Side-chain changes in a nanobody directed at a cyclic nucleotide-binding domain-containing protein

The target was a cyclic nucleotide-binding domain-containing protein from Prolixibacteraceae, and the sequence used may represent a single domain of it.

Target sequence: MQRVRLILNRRFPFLGKNLLDEIEQHGLIQEVRVGDEILREGQTIKSFPLILEGSLRVVRTEKDGRELLLYLLNPGDVCSMALTCCMGQQQSNVNAIAEKDSLIVRIPVDLLDDWMMRFPEWKSFMMYAYRKRFDELLETIDAIAFLNLDERLERFFRSRFEATGEKLFHGKHQDIAYQLNTSREVVSRLLKKMEQRGMVKLSRNEVDFSALINAKA

The binder was a nanobody (VHH) of 126 residues, numbered here sequentially along the chain and not by an antibody scheme.

Starting sequence: QVQLVESGGGLVQAGDSLRLSCAASGRTSSNYAMGWFRQALGKEREFVAVINMNTGKTYYTDSVKGRFTISRDNAKNTVYLQMNSLKPEDTAVYYCARAEAYFDVFFVDYDNEKYWGQGTQVTVSS

Backbone model:
Amino acid sequence: MQRVRLILNRRFPFLGKNLLDEIEQHGLIQEVRVGDEILREGQTIKSFPLILEGSLRVVRTEKDGRELLLYLLNPGDVCSMALTCCMGQQQSNVNAIAEKDSLIVRIPVDLLDDWMMRFPEWKSFMMYAYRKRFDELLETIDAIAFLNLDERLERFFRSRFEATGEKLFHGKHQDIAYQLNTSREVVSRLLKKMEQRGMVKLSRNEVDFSALINAKA
Amino acid sequence: QVQLVESGGGLVQAGDSLRLSCAASGRTSSNYAMGWFRQALGKEREFVAVINMNTGKTYYTDSVKGRFTISRDNAKNTVYLQMNSLKPEDTAVYYCARAEAYFDVFFVDYDNEKYWGQGTQVTVSS
């Protein structure tokens, strides 16, 4: 009891006294050992875990028994996937397993709406948790788009050749970046790379992509 | 690297005031908090006061509310702790800390010494 309050004060000093009292009053304190399952796939979610010490891994189990790691929860993290499931009274689509010996507080999901209304610091913490997951999704989308941006840039030039018959693009790198929904810096870096490989020749406001069109792609 | 330098500690009598300062040097992130933590002999480091350096929002542990005031000077990357009506229970080493922040949420990394100053002793005699 006192140990948990000290850890809460140390880990989450932005939580006010009244909210800390609510967490102590309504939260279920649980020590878990490495390998313990905190949440099983198919289980109805009735509580929301807050990580005080240790780490949890969130996974999906494939039908052949393999684990697909989705993410890790460390002290101060909130699992946004679990929050979404909890609000909908859904069965869990994931397993949550202790990655190391951990200390958690399970918070009944029916308190979430009340605490959002009563405690601005809780609202800020929940919005941070959702924003963190959203930012991770944006980073994943950027990584996917960037990984195949070479292909998209090649398609851009091929499409212009098919439309005009010209093998010379007249325009700024920023114009290309706009059309590919990326930054000028990224386009410039990729065009320089392609030039080094002999696929294009760069001049002021021009890209000669004839080598790209003539090459077997 | 950010370096944190505390000053202003000392020996005072109960009821006296002290003002601590902590200057951060080096480049800072776009959203961060700074604050004060204290460690009395034989105890763990505890939260005292934090200010979000971007918004100016302040947080205090209950035992210091009304007596301590945290403030900032963003031009100097400096945070101050005005400690009034000091009690013997306030005796501790006071550490300045820097934390990454997102709006009103901040994260204290107790294990990474780069986010902490060297500490300054405050001793309040009865």

The site on the target comprised helical residues N9 to R11, the adjoining loop from F12 to F14, loop residues P75 and G76, and a helical surface bearing E121, S124, F125, Y128 and R131. All structures and outcomes described here were computed, with no binding measurements behind them.

In the starting model, CDR3 supplied most of the interface. Binder V105, F106 and F107 covered a nonpolar patch formed by target P13, F14, F125 and Y128. Around them, binder Y102 lay against target Y128 and R131, binder D104 hydrogen-bonded to target S124, and binder Y110 hydrogen-bonded to the backbone of target R10. In the framework, E44 formed a salt bridge with target R10, while F47 and D62 touched target P13 and K17, respectively. Y59 in CDR2 rested on target F14. Each variant was compared with the best design at that point, termed the parent sequence.

Changing F to V at position 106 left the nanobody a stronger predicted binder. The phenylalanine had touched target P13 and F14, whereas the valine reached only P13. Elsewhere in CDR3, however, E100 gained a hydrogen bond to target Y128, F107 met target F12, and V108 formed a main-chain hydrogen bond with the backbone of target R11. The smaller side chain may have let the loop settle more closely against the site. This variant became the parent sequence.

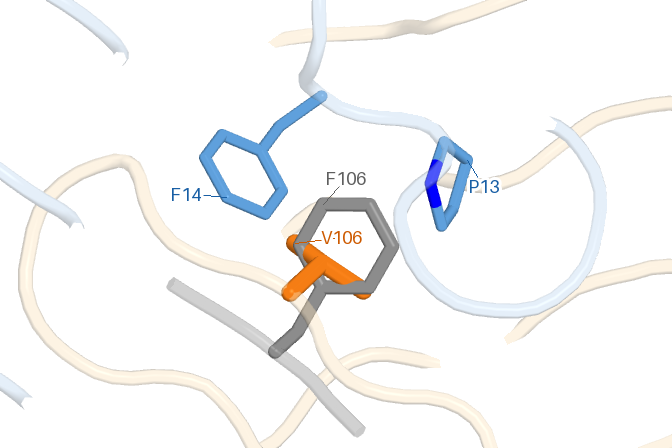
The change of F (gray) to V (orange) at binder position 106, with target P13 and F14 in blue. Dashes in these pictures mark polar contacts in a single prediction; the text counts only contacts that most of the models share.

For Y to F at position 110, there was reason to expect weaker binding. The tyrosine had lain along target R10 and R11 and hydrogen-bonded to the R10 backbone. The variant could not be placed reliably on the target, but phenylalanine lacks only the hydroxyl, which suggested that this polar group mattered. Y110 was retained.

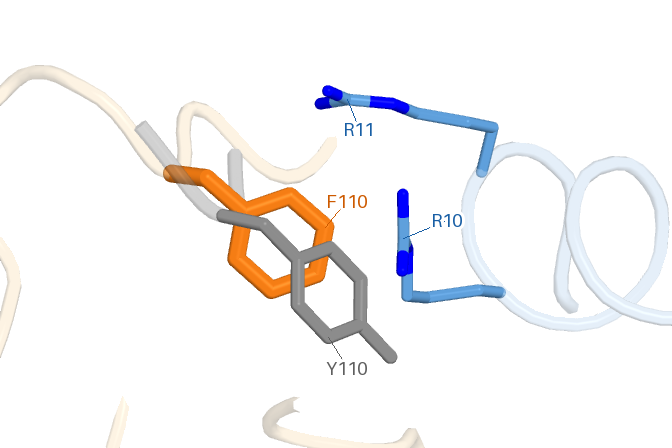
Y to F at binder position 110, shown with target R10 and R11.

With F to W at position 107, predicted affinity went down. In the parent sequence, this CDR3 phenylalanine contacted target F12 and G76. No dependable model of the variant complex emerged, so crowding by the larger indole ring was only a possible explanation. The change was dropped.

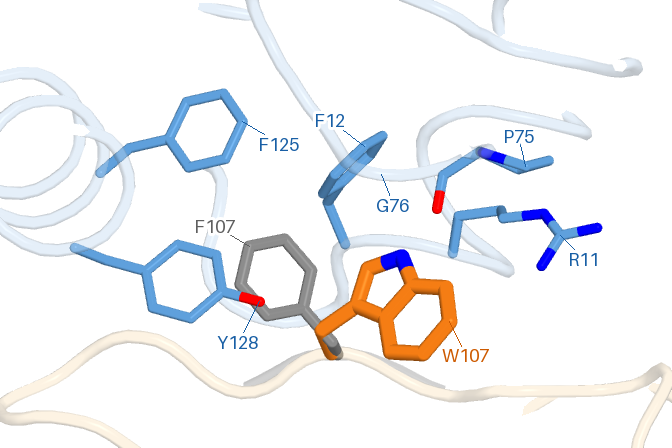
F to W at binder position 107, among target R11, F12, P75, G76, F125 and Y128.

Changing V to T at position 106 made the nanobody a much weaker binder in the prediction. The valine had rested on target P13, and the binding mode with threonine was uncertain. Threonine has nearly the shape of valine but replaces a methyl group with a hydroxyl, so the result pointed to a cost of placing a polar group against the proline ring. V106 stayed.

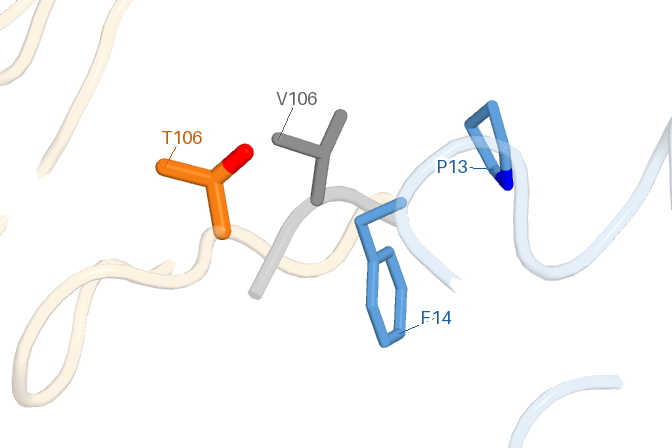
V to T at binder position 106, beside target P13 and F14.

The change of Y to H at position 110 was expected to weaken binding greatly, and it was not kept. The modelling gave no trustworthy arrangement to compare with the tyrosine's contacts on target R10 and R11. Histidine can form hydrogen bonds, but its shorter side chain may not have reached the R10 backbone, and it offers no negative charge to the arginines.

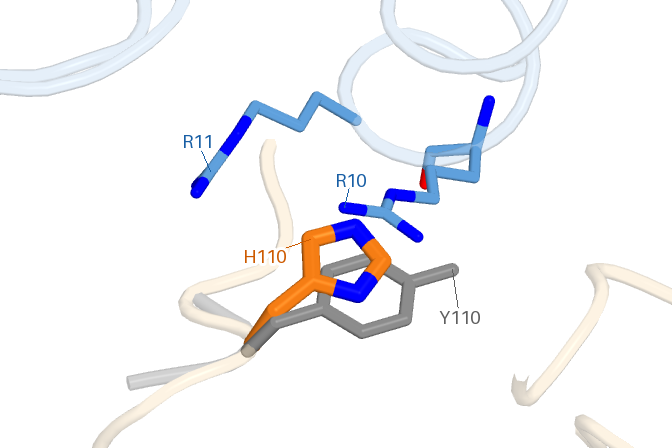
Y to H at binder position 110, with the variant superimposed on the parent's pose near target R10 and R11.

After V to D at position 105, computed affinity fell. The valine had sat against target F14, S124 and Y128. The aspartate instead contacted target E121 and S124, hydrogen-bonding to the serine, and the nanobody shifted on the site. Binder F47 and V50 gained contact with target F14, and binder E100 exchanged its hydrogen bond to target Y128 for simple packing. Binder Y102 and F107 lost their packing against target R131 and F12, respectively. A carboxylate appeared poorly suited to the aromatic surface that valine had covered, and the parent sequence was unchanged.

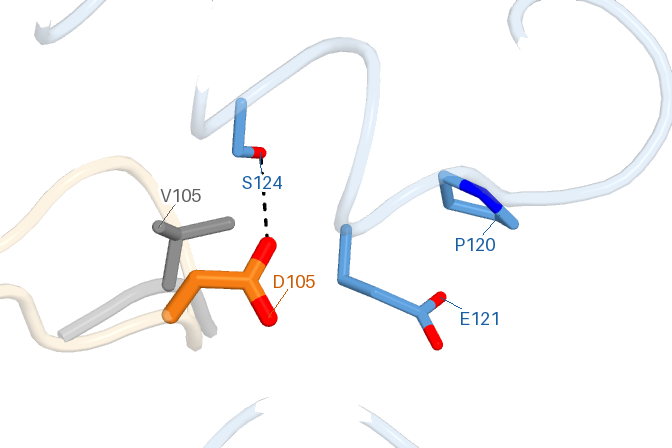
V to D at binder position 105, with the parent binder superimposed on the new pose near target P120, E121 and S124.

Swapping Y to W at position 102 gave a weaker predicted binder. In the parent sequence, this CDR3 tyrosine lay against target Y128 and R131 and hydrogen-bonded to the arginine. Tryptophan is bulkier and lacks the hydroxyl, and either difference could have mattered, although the variant's placement was too uncertain to tell. Y102 was kept.

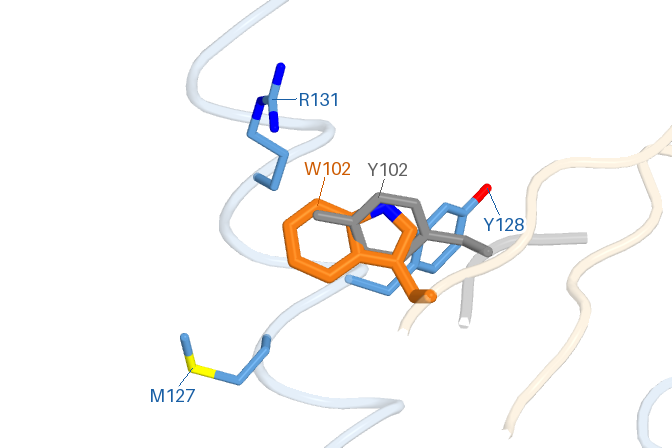
Y to W at binder position 102, with target M127, Y128 and R131.

For V to Q at position 106, the calculation gave reason to expect far weaker binding, and the change was discarded. No reliable pose showed what became of the contact with target P13. Glutamine is longer and more polar than valine, and together with the threonine result it suggested that this position favored a nonpolar side chain.

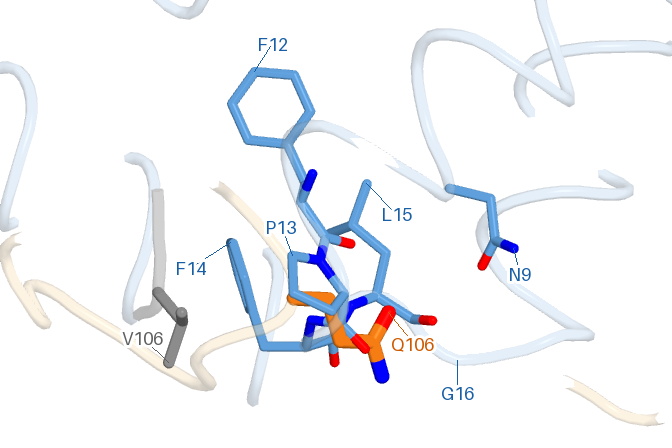
V to Q at binder position 106, with the variant overlaid on the parent's pose beside target N9 and F12 through G16.

With D to E at position 104, predicted affinity was lower. This CDR3 aspartate only grazed target F14 and S124 in the parent sequence, and the glutamate variant could not be positioned with confidence. The contacts did not explain why an extra methylene group, with the same charge, was unfavorable. D104 remained.

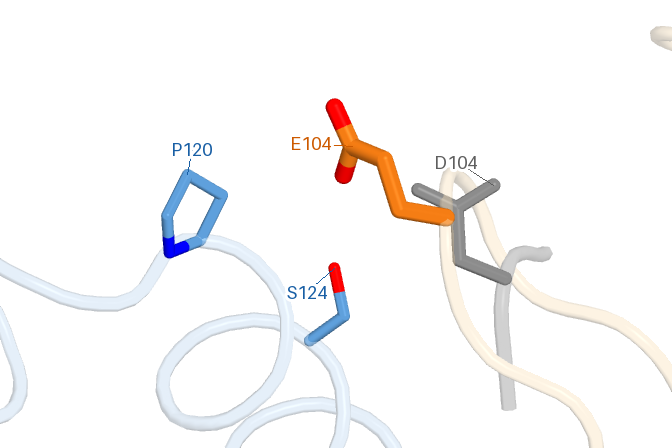
D to E at binder position 104, near target P120 and S124.

Changing F to I at position 107 left the nanobody a much stronger predicted binder. The phenylalanine had contacted target F12 and G76, whereas the isoleucine kept F12 and engaged Y128 in place of G76. Binder E100 also gained packing against target Y128, as did binder V108 against target R11. A branched aliphatic side chain probably fitted between the target's aromatic rings better than another ring did, consistent with the loss predicted for tryptophan. The variant, carrying V106 and I107, became the parent sequence.

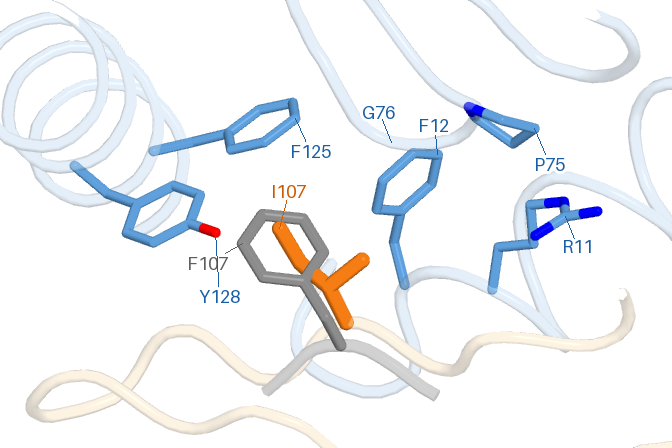
F to I at binder position 107, among target R11, F12, P75, G76, F125 and Y128.

The change of V to F at position 106, which restored the starting residue, was expected to make binding weaker. The ring added target F14 to the existing P13 contact, and binder I107 picked up target G76, but binder E100 lost both its hydrogen bond and its packing with target Y128. As in the earlier comparison of these residues, extra local contact by phenylalanine seemed to come at a cost elsewhere in the loop. V106 was retained.

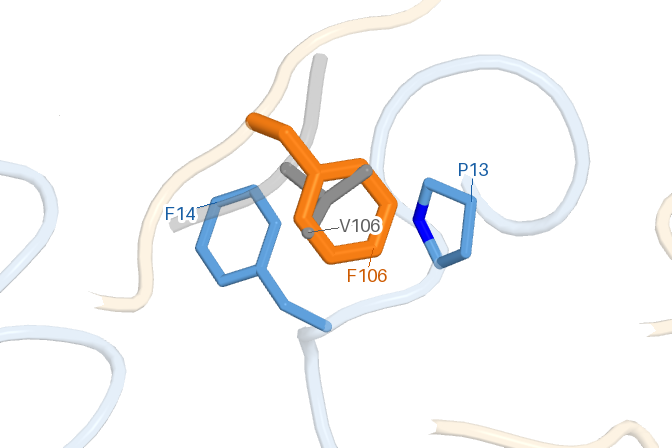
V to F at binder position 106, beside target P13 and F14.

After D to E at position 111, computed affinity rose. Both side chains at this CDR3 position formed a salt bridge with target R11, but the glutamate also touched target P75. Its greater length presumably let it reach that loop while preserving the charge pair. E111 was carried into the parent sequence.

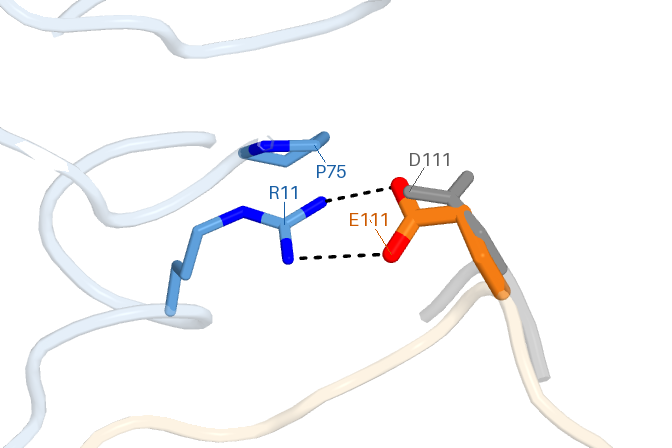
D to E at binder position 111, with target R11 and P75.

Swapping Y to F at position 110, now alongside I107 and E111, yielded a weaker binder in the prediction. This time the complex could be modelled. The phenylalanine still lay along target R10 and R11, and framework F37 gained contact with target R10, but the hydrogen bond to the R10 backbone was gone. This supported the inference that packing alone did not replace the polar interaction, and the change was not adopted.

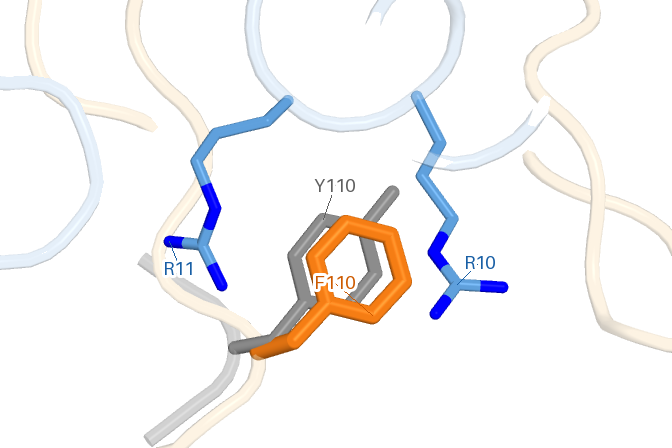
Y to F at binder position 110, next to target R10 and R11.

For Y to D at position 110, binding was expected to be about the same. The aspartate gave up the backbone hydrogen bond but stayed against target R10 and R11 and formed salt bridges with both. In the framework, F37 gained contact with target R10 and E44 with target R3 and L6, while F47 lost target R10. Binder E111 also parted from target P75. Charge pairing may have roughly offset the losses. With no clear gain, the parent sequence kept Y110.

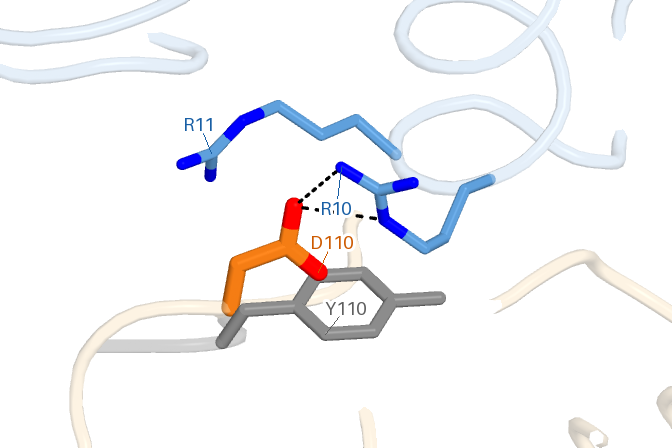
Y to D at binder position 110, next to target R10 and R11.

The best design overall combined F to V at position 106, F to I at position 107 and D to E at position 111. It was predicted to bind far better than the starting nanobody, and its interface was modelled with confidence.

Final sequence: QVQLVESGGGLVQAGDSLRLSCAASGRTSSNYAMGWFRQALGKEREFVAVINMNTGKTYYTDSVKGRFTISRDNAKNTVYLQMNSLKPEDTAVYYCARAEAYFDVVIVDYENEKYWGQGTQVTVSS

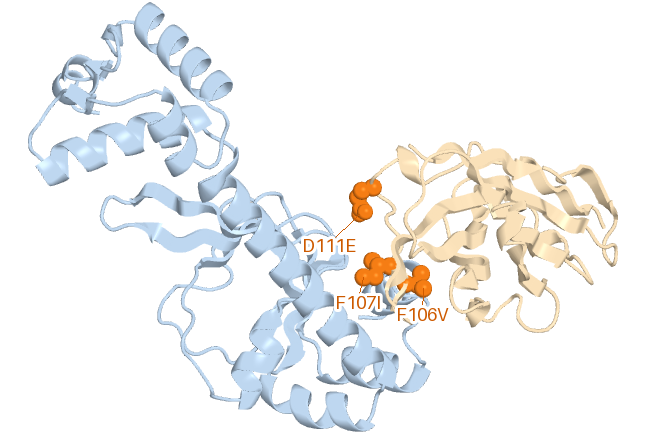
The whole final complex, with the target in pale blue, the binder in pale orange and the side chains that differ from the start as orange spheres.

Taken together, the predictions favored compact, branched, nonpolar side chains at the center of CDR3. Binder V105 covered target F14, S124, F125 and Y128, binder V106 rested on target P13, and binder I107 fitted against target F12, F125 and Y128. Binder F47, V50 and Y59 added packing around target P13, while binder E100, Y102 and D104 engaged the helix bearing S124, Y128 and R131.

At target R10 and R11, the predictions favored acidic or suitably placed hydrogen-bonding partners. These were binder E44, the backbones of binder R45 and V108, glutamate at position 111, and tyrosine at position 110, where aspartate did about as well. They disfavored polar or charged replacements at positions 105 and 106, aromatic rings at 106 and 107, phenylalanine or histidine at 110, tryptophan at 102 and glutamate at 104.